# Interface substitutions in a nanobody designed against the HicA toxin

The starting design was a 125-residue nanobody (VHH) modelled against HicA, the toxin of a toxin-antitoxin pair. It met the target side-on, using framework residues as well as its CDR loops.

Target sequence: MSVQKRKRELLRLAQAICPAATIEHSGHHLQITIRGPNGSRKVFCASTAGDHRDTKNIKRDILGAARATGLIAVNNNDRT

Starting nanobody: QVQLVETGGGLVQAGGSLRLSCAASGRSISNYNMAWFRQAPGTEREFVALIAAGGGTNYADSVKGRFVISRDNDKNMAYLQMNSLKSEDTAIYYCGALDVPLLSDDYDGDPEYYWGQGTQVTVSS

Residues are numbered sequentially along each chain, and all substitutions are in the binder. Binder F37, F47, L50 and Y113 surrounded target P19, while L98, L103 and P111 of CDR3 covered target I17. Binder N33 and N58 hydrogen-bonded to the target backbone at L71 and G36, respectively. In CDR3, D105 and D108 formed salt bridges with target R67 and K56, and the backbone of Y107 and G109 hydrogen-bonded to target K59.

All structures and binding changes described here are computational predictions, not experimental observations.

## 1. G54->D

Predicted affinity decreased with G54->D in CDR2. The glycine had only grazed target A73, and the candidate could not be placed reliably on the target, so contacts offer no explanation. The loop may depend on backbone angles that glycine adopts most easily.

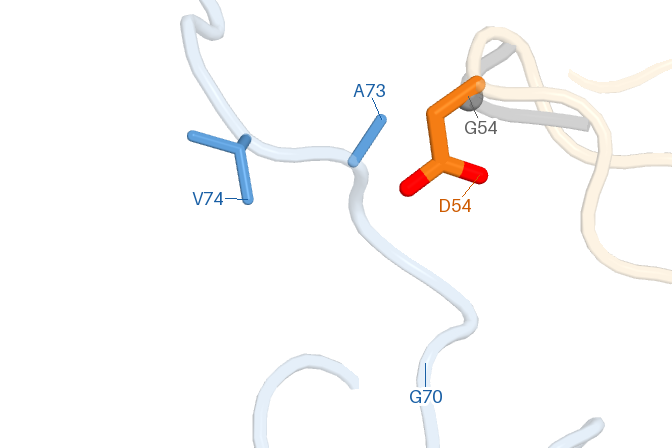
G54->D laid onto the earlier pose near target G70, A73 and V74, with the old residue gray, the new side chain orange and target residues blue. Only one of the repeated predictions is pictured each time, with dashes for its possible hydrogen bonds; a bond that most other predictions lack is treated as absent in the text.

## 2. S28->N/G109->L

The pair S28->N/G109->L came out behind the starting design in the prediction. S28 in CDR1 had no stable target contact, whereas the backbone of G109 bonded to target K59. No dependable pose emerged, and neither substitution can be blamed alone.

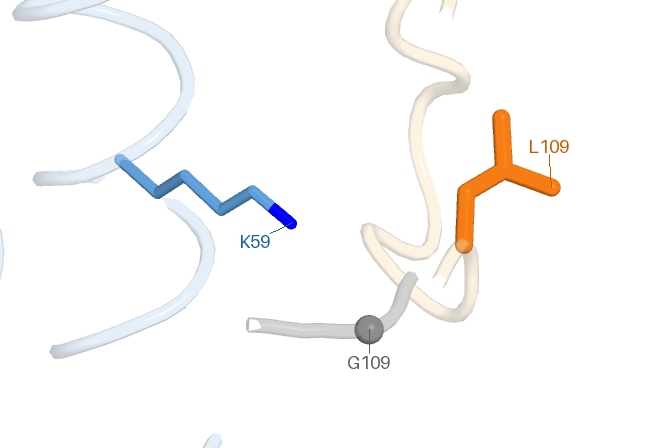
G109->L laid onto the earlier pose, with target K59.

## 3. N58->Y

With N58->Y in CDR2, the nanobody was predicted to bind much more tightly. Asparagine had rested against target G36 and hydrogen-bonded to its backbone. Tyrosine gave up that bond but spread across target A20, R35 and G36. A broad ring plausibly suits this patch, where small residues and the aliphatic part of an arginine offer surface to cover. This candidate became the running best.

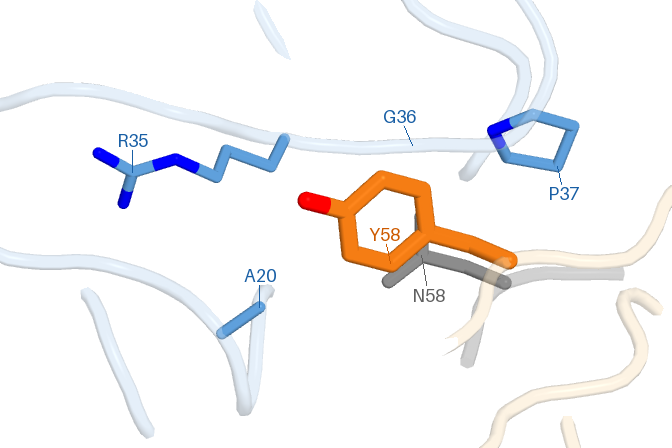
N58->Y with target A20, R35, G36 and P37.

## 4. N33->R/G56->P

Predicted binding was greatly reduced by N33->R/G56->P. In CDR1, arginine exchanged the hydrogen bond to target L71 for contact with target I72 and a salt bridge to target D78. In CDR2, proline lost glycine's faint contact with target P37. The pose shifted, and binder Y58 left target A20. Either substitution could be responsible, and the new salt bridge did not rescue the pair.

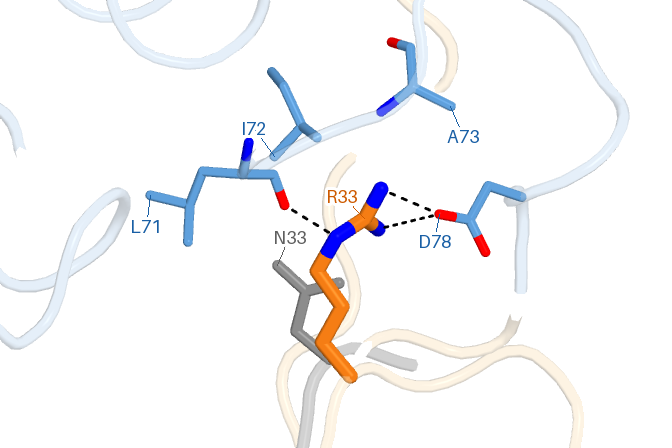
N33->R with target L71, I72, A73 and D78.

## 5. G56->Y/Y58->L

Combining G56->Y/Y58->L was predicted to be highly damaging. Y56 lay against target G36 and P37, but L58 retained only target A20 from the patch that Y58 had covered, and the binder moved. A ring at position 56 apparently could not stand in for one at 58, although the two effects were not separated.

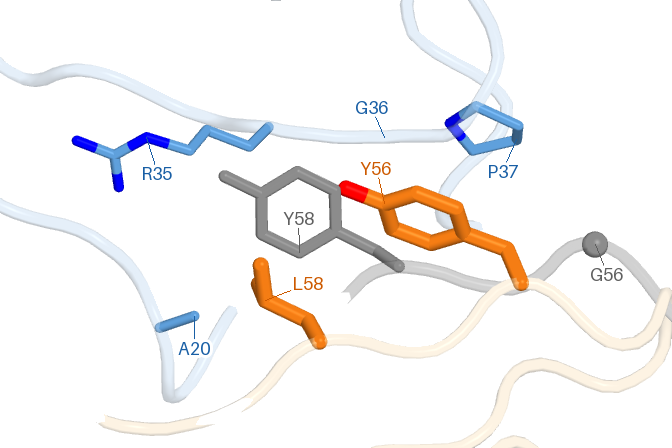
G56->Y/Y58->L with target A20, R35, G36 and P37.

## 6. A52->I

The CDR2 substitution A52->I sharply decreased predicted affinity. Alanine had just brushed target G70. Isoleucine reached target P37, while binder L50 lost its contact with target L71. The branched side chain may have wedged apart surfaces that already fitted.

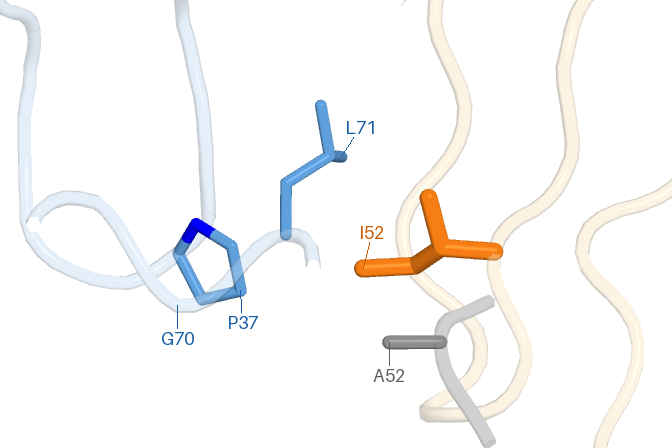
A52->I with target P37, G70 and L71.

## 7. G56->Y/Y58->G

The candidate carrying G56->Y/Y58->G fell far behind the running best in the prediction. It removed the ring covering target A20, R35 and G36 and added bulk where glycine had skirted target P37. Its placement was too uncertain for new contacts to be assigned.

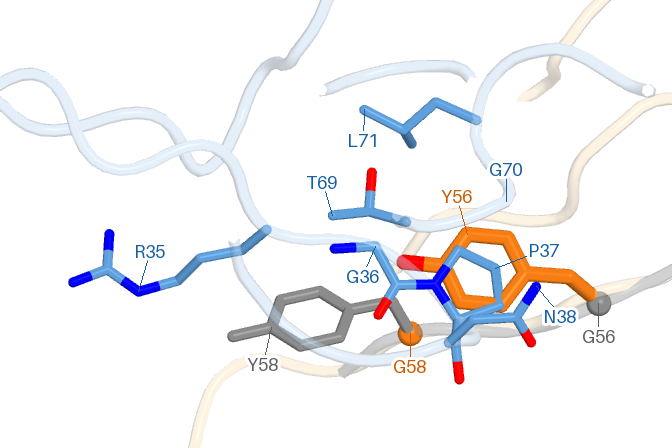
G56->Y/Y58->G laid onto the earlier pose, near target R35 to N38 and T69 to L71.

## 8. D108->N

Predicted binding was essentially unchanged by D108->N in CDR3. Although D108 had formed a salt bridge with target K56 at the start, it made only marginal contact in the running best, and asparagine had no lasting partner. The charge therefore seemed to contribute little. The substitution was not kept.

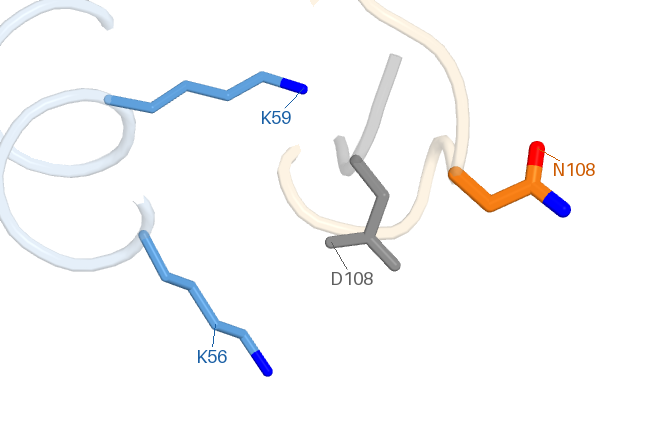
D108->N with target K56 and K59.

## 9. D110->N

Nearby, D110->N was predicted to be tolerated, with no clear gain. Aspartate had lightly touched target R12 and L13, and asparagine made no persistent contact. This acid also appeared peripheral, and the running best stayed as it was.

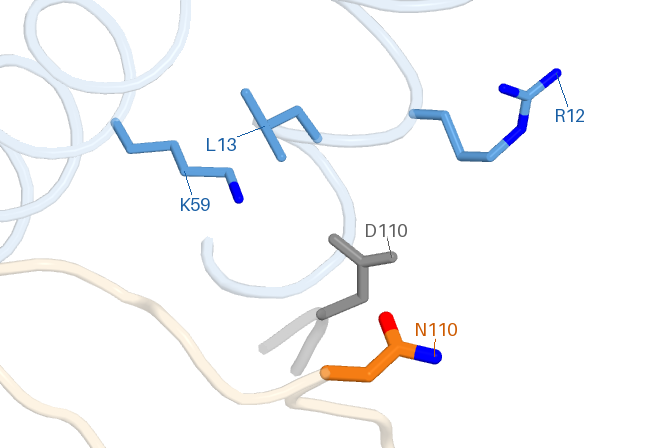
D110->N with target R12, L13 and K59.

## 10. P101->A/Y113->W

Predicted affinity increased with P101->A/Y113->W in CDR3. Tryptophan preserved tyrosine's contacts with target A16 and P19 and added a hydrogen bond to the A16 backbone, presumably through its indole NH. Position 101 had no stable target contact before or after. Binder V100 and P111 lost their packing against target I72 and I17, respectively.

The contacts point toward tryptophan, but removing a proline can also reshape a loop, and neither change was tested alone. Both were carried forward in the new running best.

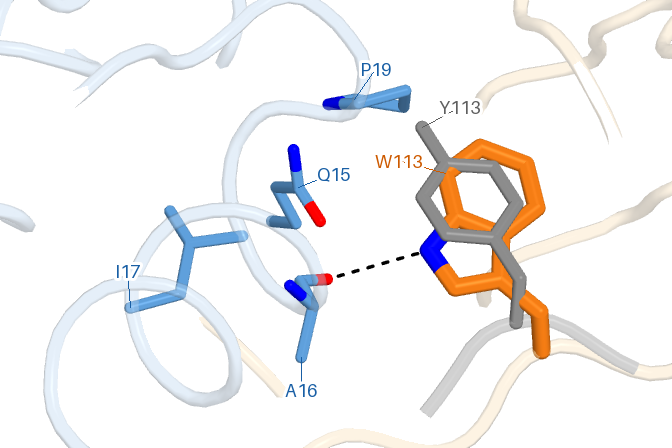
Y113->W with target Q15, A16, I17 and P19.

## 11. G56->E

With G56->E, the nanobody was predicted to bind far more weakly than the running best. Glycine had sat at the edge of target P37, and the glutamate candidate gave no trustworthy pose. Bulk, charge or lost backbone freedom could each have contributed.

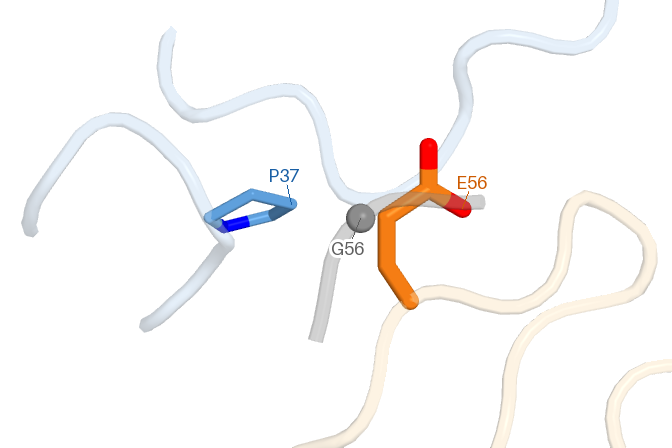
G56->E with target P37.

## 12. G56->S

The substitution G56->S reduced predicted binding. Serine made fuller contact with target P37, and binder L103 gained contact with target L63, so the contacts do not explain the loss. Even a small side chain may disturb the preferred shape of this CDR2 turn.

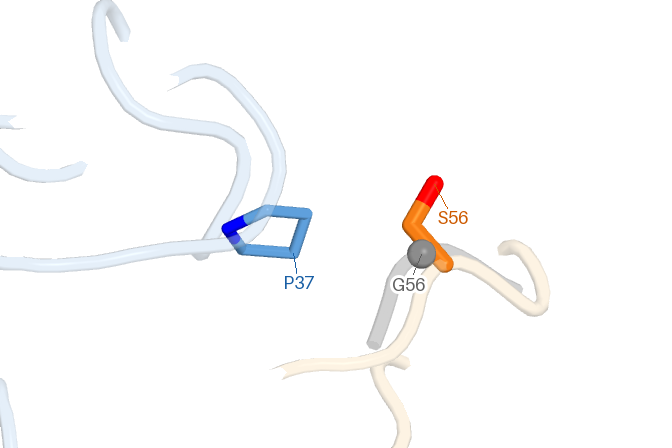
G56->S with target P37.

## 13. G56->R

G56->R was predicted to be severely damaging. Arginine found no steady partner in place of glycine's slight contact with target P37, and the pose shifted. Binder N33 lost its hydrogen bond to target L71, while binder L50 and P111 parted from target P19 and A16, respectively. Long side chains of either charge had now fared worse than serine, suggesting that size mattered more than the sign of the charge.

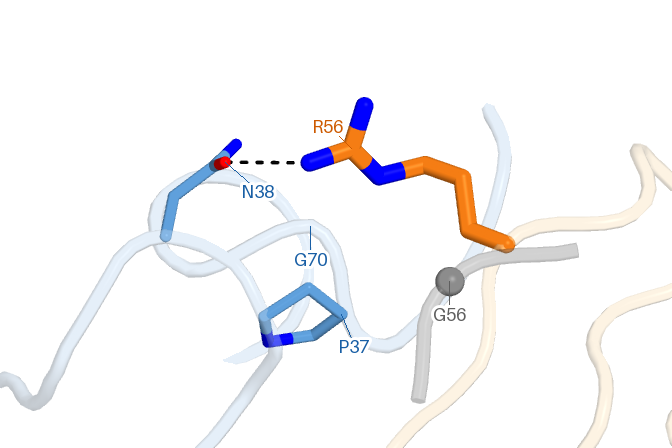
G56->R with target P37, N38 and G70.

## 14. Y58->S

The Y58->S candidate came out behind in the prediction. Serine still touched target G36 but no longer covered target A20 or R35. Binder L103 gained contact with target L63, which apparently did not make up for the missing ring.

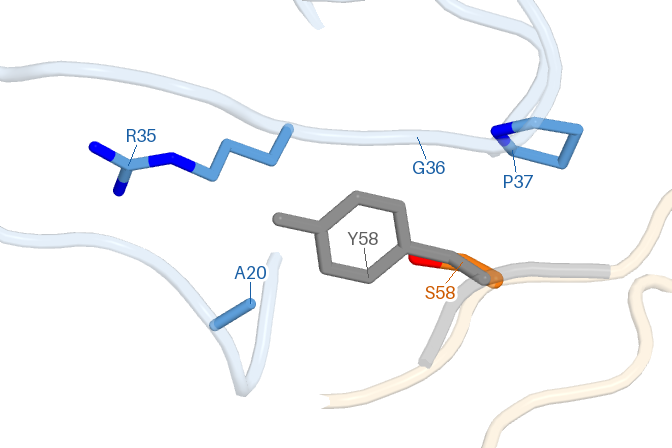
Y58->S with target A20, R35, G36 and P37.

## 15. Y58->D

Predicted affinity decreased with Y58->D. Aspartate stayed against target G36 and formed a salt bridge with target R35, but lost target A20. The backbone of binder Y59 also bonded to target R35, and binder L103 reached target L63. Exposed polar interactions must compete with water, which may be why they were worth less here than aromatic coverage.

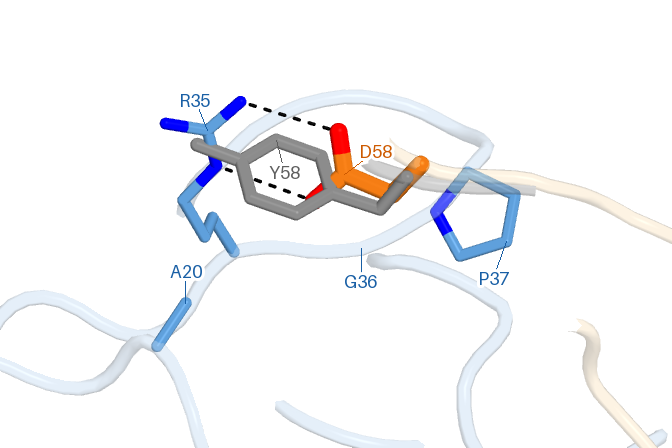
Y58->D with target A20, R35, G36 and P37.

## 16. G109->T

G109->T in CDR3 left predicted binding about the same. The hydrogen bond to target K59 survived, consistent with its use of the binder's backbone. Binder D105 lost its salt bridge to target R67 at no evident net cost. The substitution was not adopted.

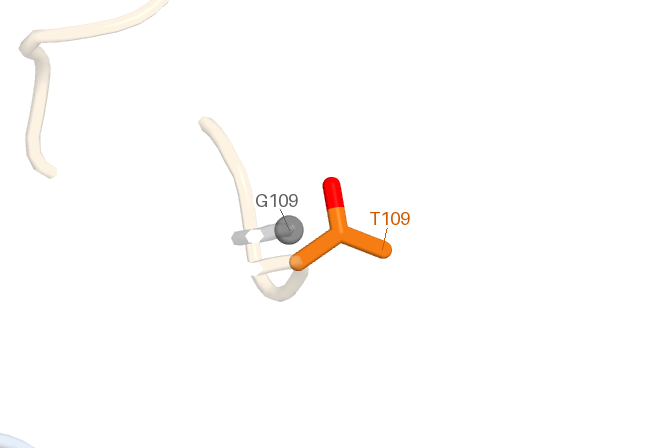
G109->T, with no target residue near enough to be drawn.

## 17. T57->S

The CDR2 substitution T57->S was predicted to be neutral. Both residues only skimmed target P37, suggesting that threonine's methyl group did little at the interface. Threonine was retained.

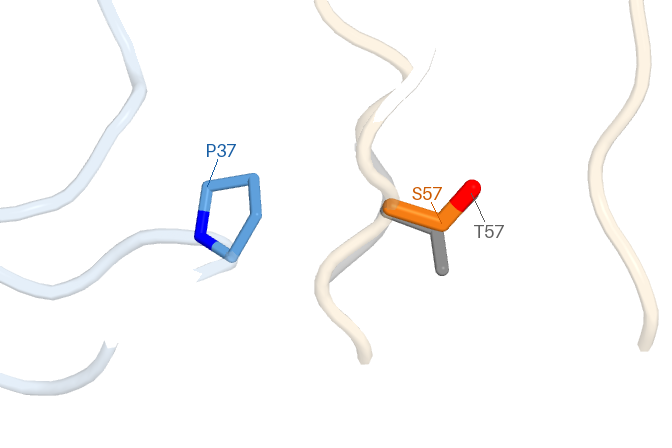
T57->S with target P37.

## The final design and what the target favors

The best design overall was candidate 10, carrying N58->Y/P101->A/Y113->W. It was predicted to bind much more tightly than the starting design, and its interface was modelled with moderate confidence.

Final nanobody: QVQLVETGGGLVQAGGSLRLSCAASGRSISNYNMAWFRQAPGTEREFVALIAAGGGTYYADSVKGRFVISRDNDKNMAYLQMNSLKSEDTAIYYCGALDVALLSDDYDGDPEWYWGQGTQVTVSS

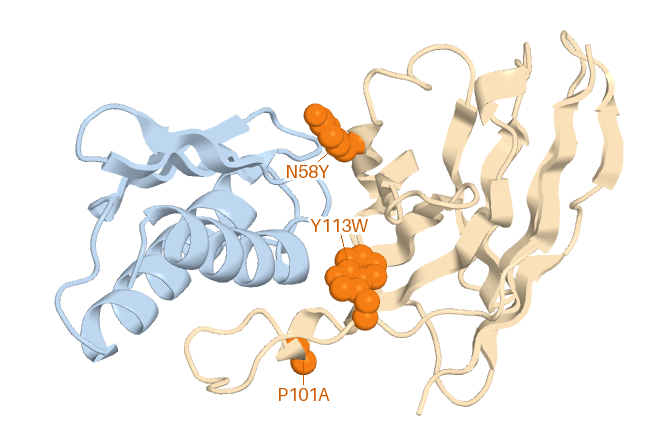
The final complex, with the target pale blue, the binder pale orange and side chains that differ from the start shown as orange spheres.

The predictions favor hydrophobic and aromatic coverage of target A16, I17, P19 and A20. Binder F37, F47 and L50 enclosed target P19, and binder L103 spanned target I17 and I72, although these positions were never varied. The clearest preference was for tyrosine at binder position 58, which surpassed asparagine, serine and aspartate. Tryptophan at 113 combined packing with a hydrogen bond and was favored together with alanine at 101.

Around this core, binder N33 bonded to the backbone of target L71, and the backbone of binder Y107 and G109 engaged target K59. The charges of binder D108 and D110 each seemed dispensable.

The predictions also favor keeping CDR2 compact near target P37 and G70, with alanine at binder position 52 and glycine at 54 and especially 56. They argue against adding bulk there or trading the ring at 58 for a salt bridge. Several candidates gained contacts yet lost predicted affinity, so a new contact should be weighed against what it displaces.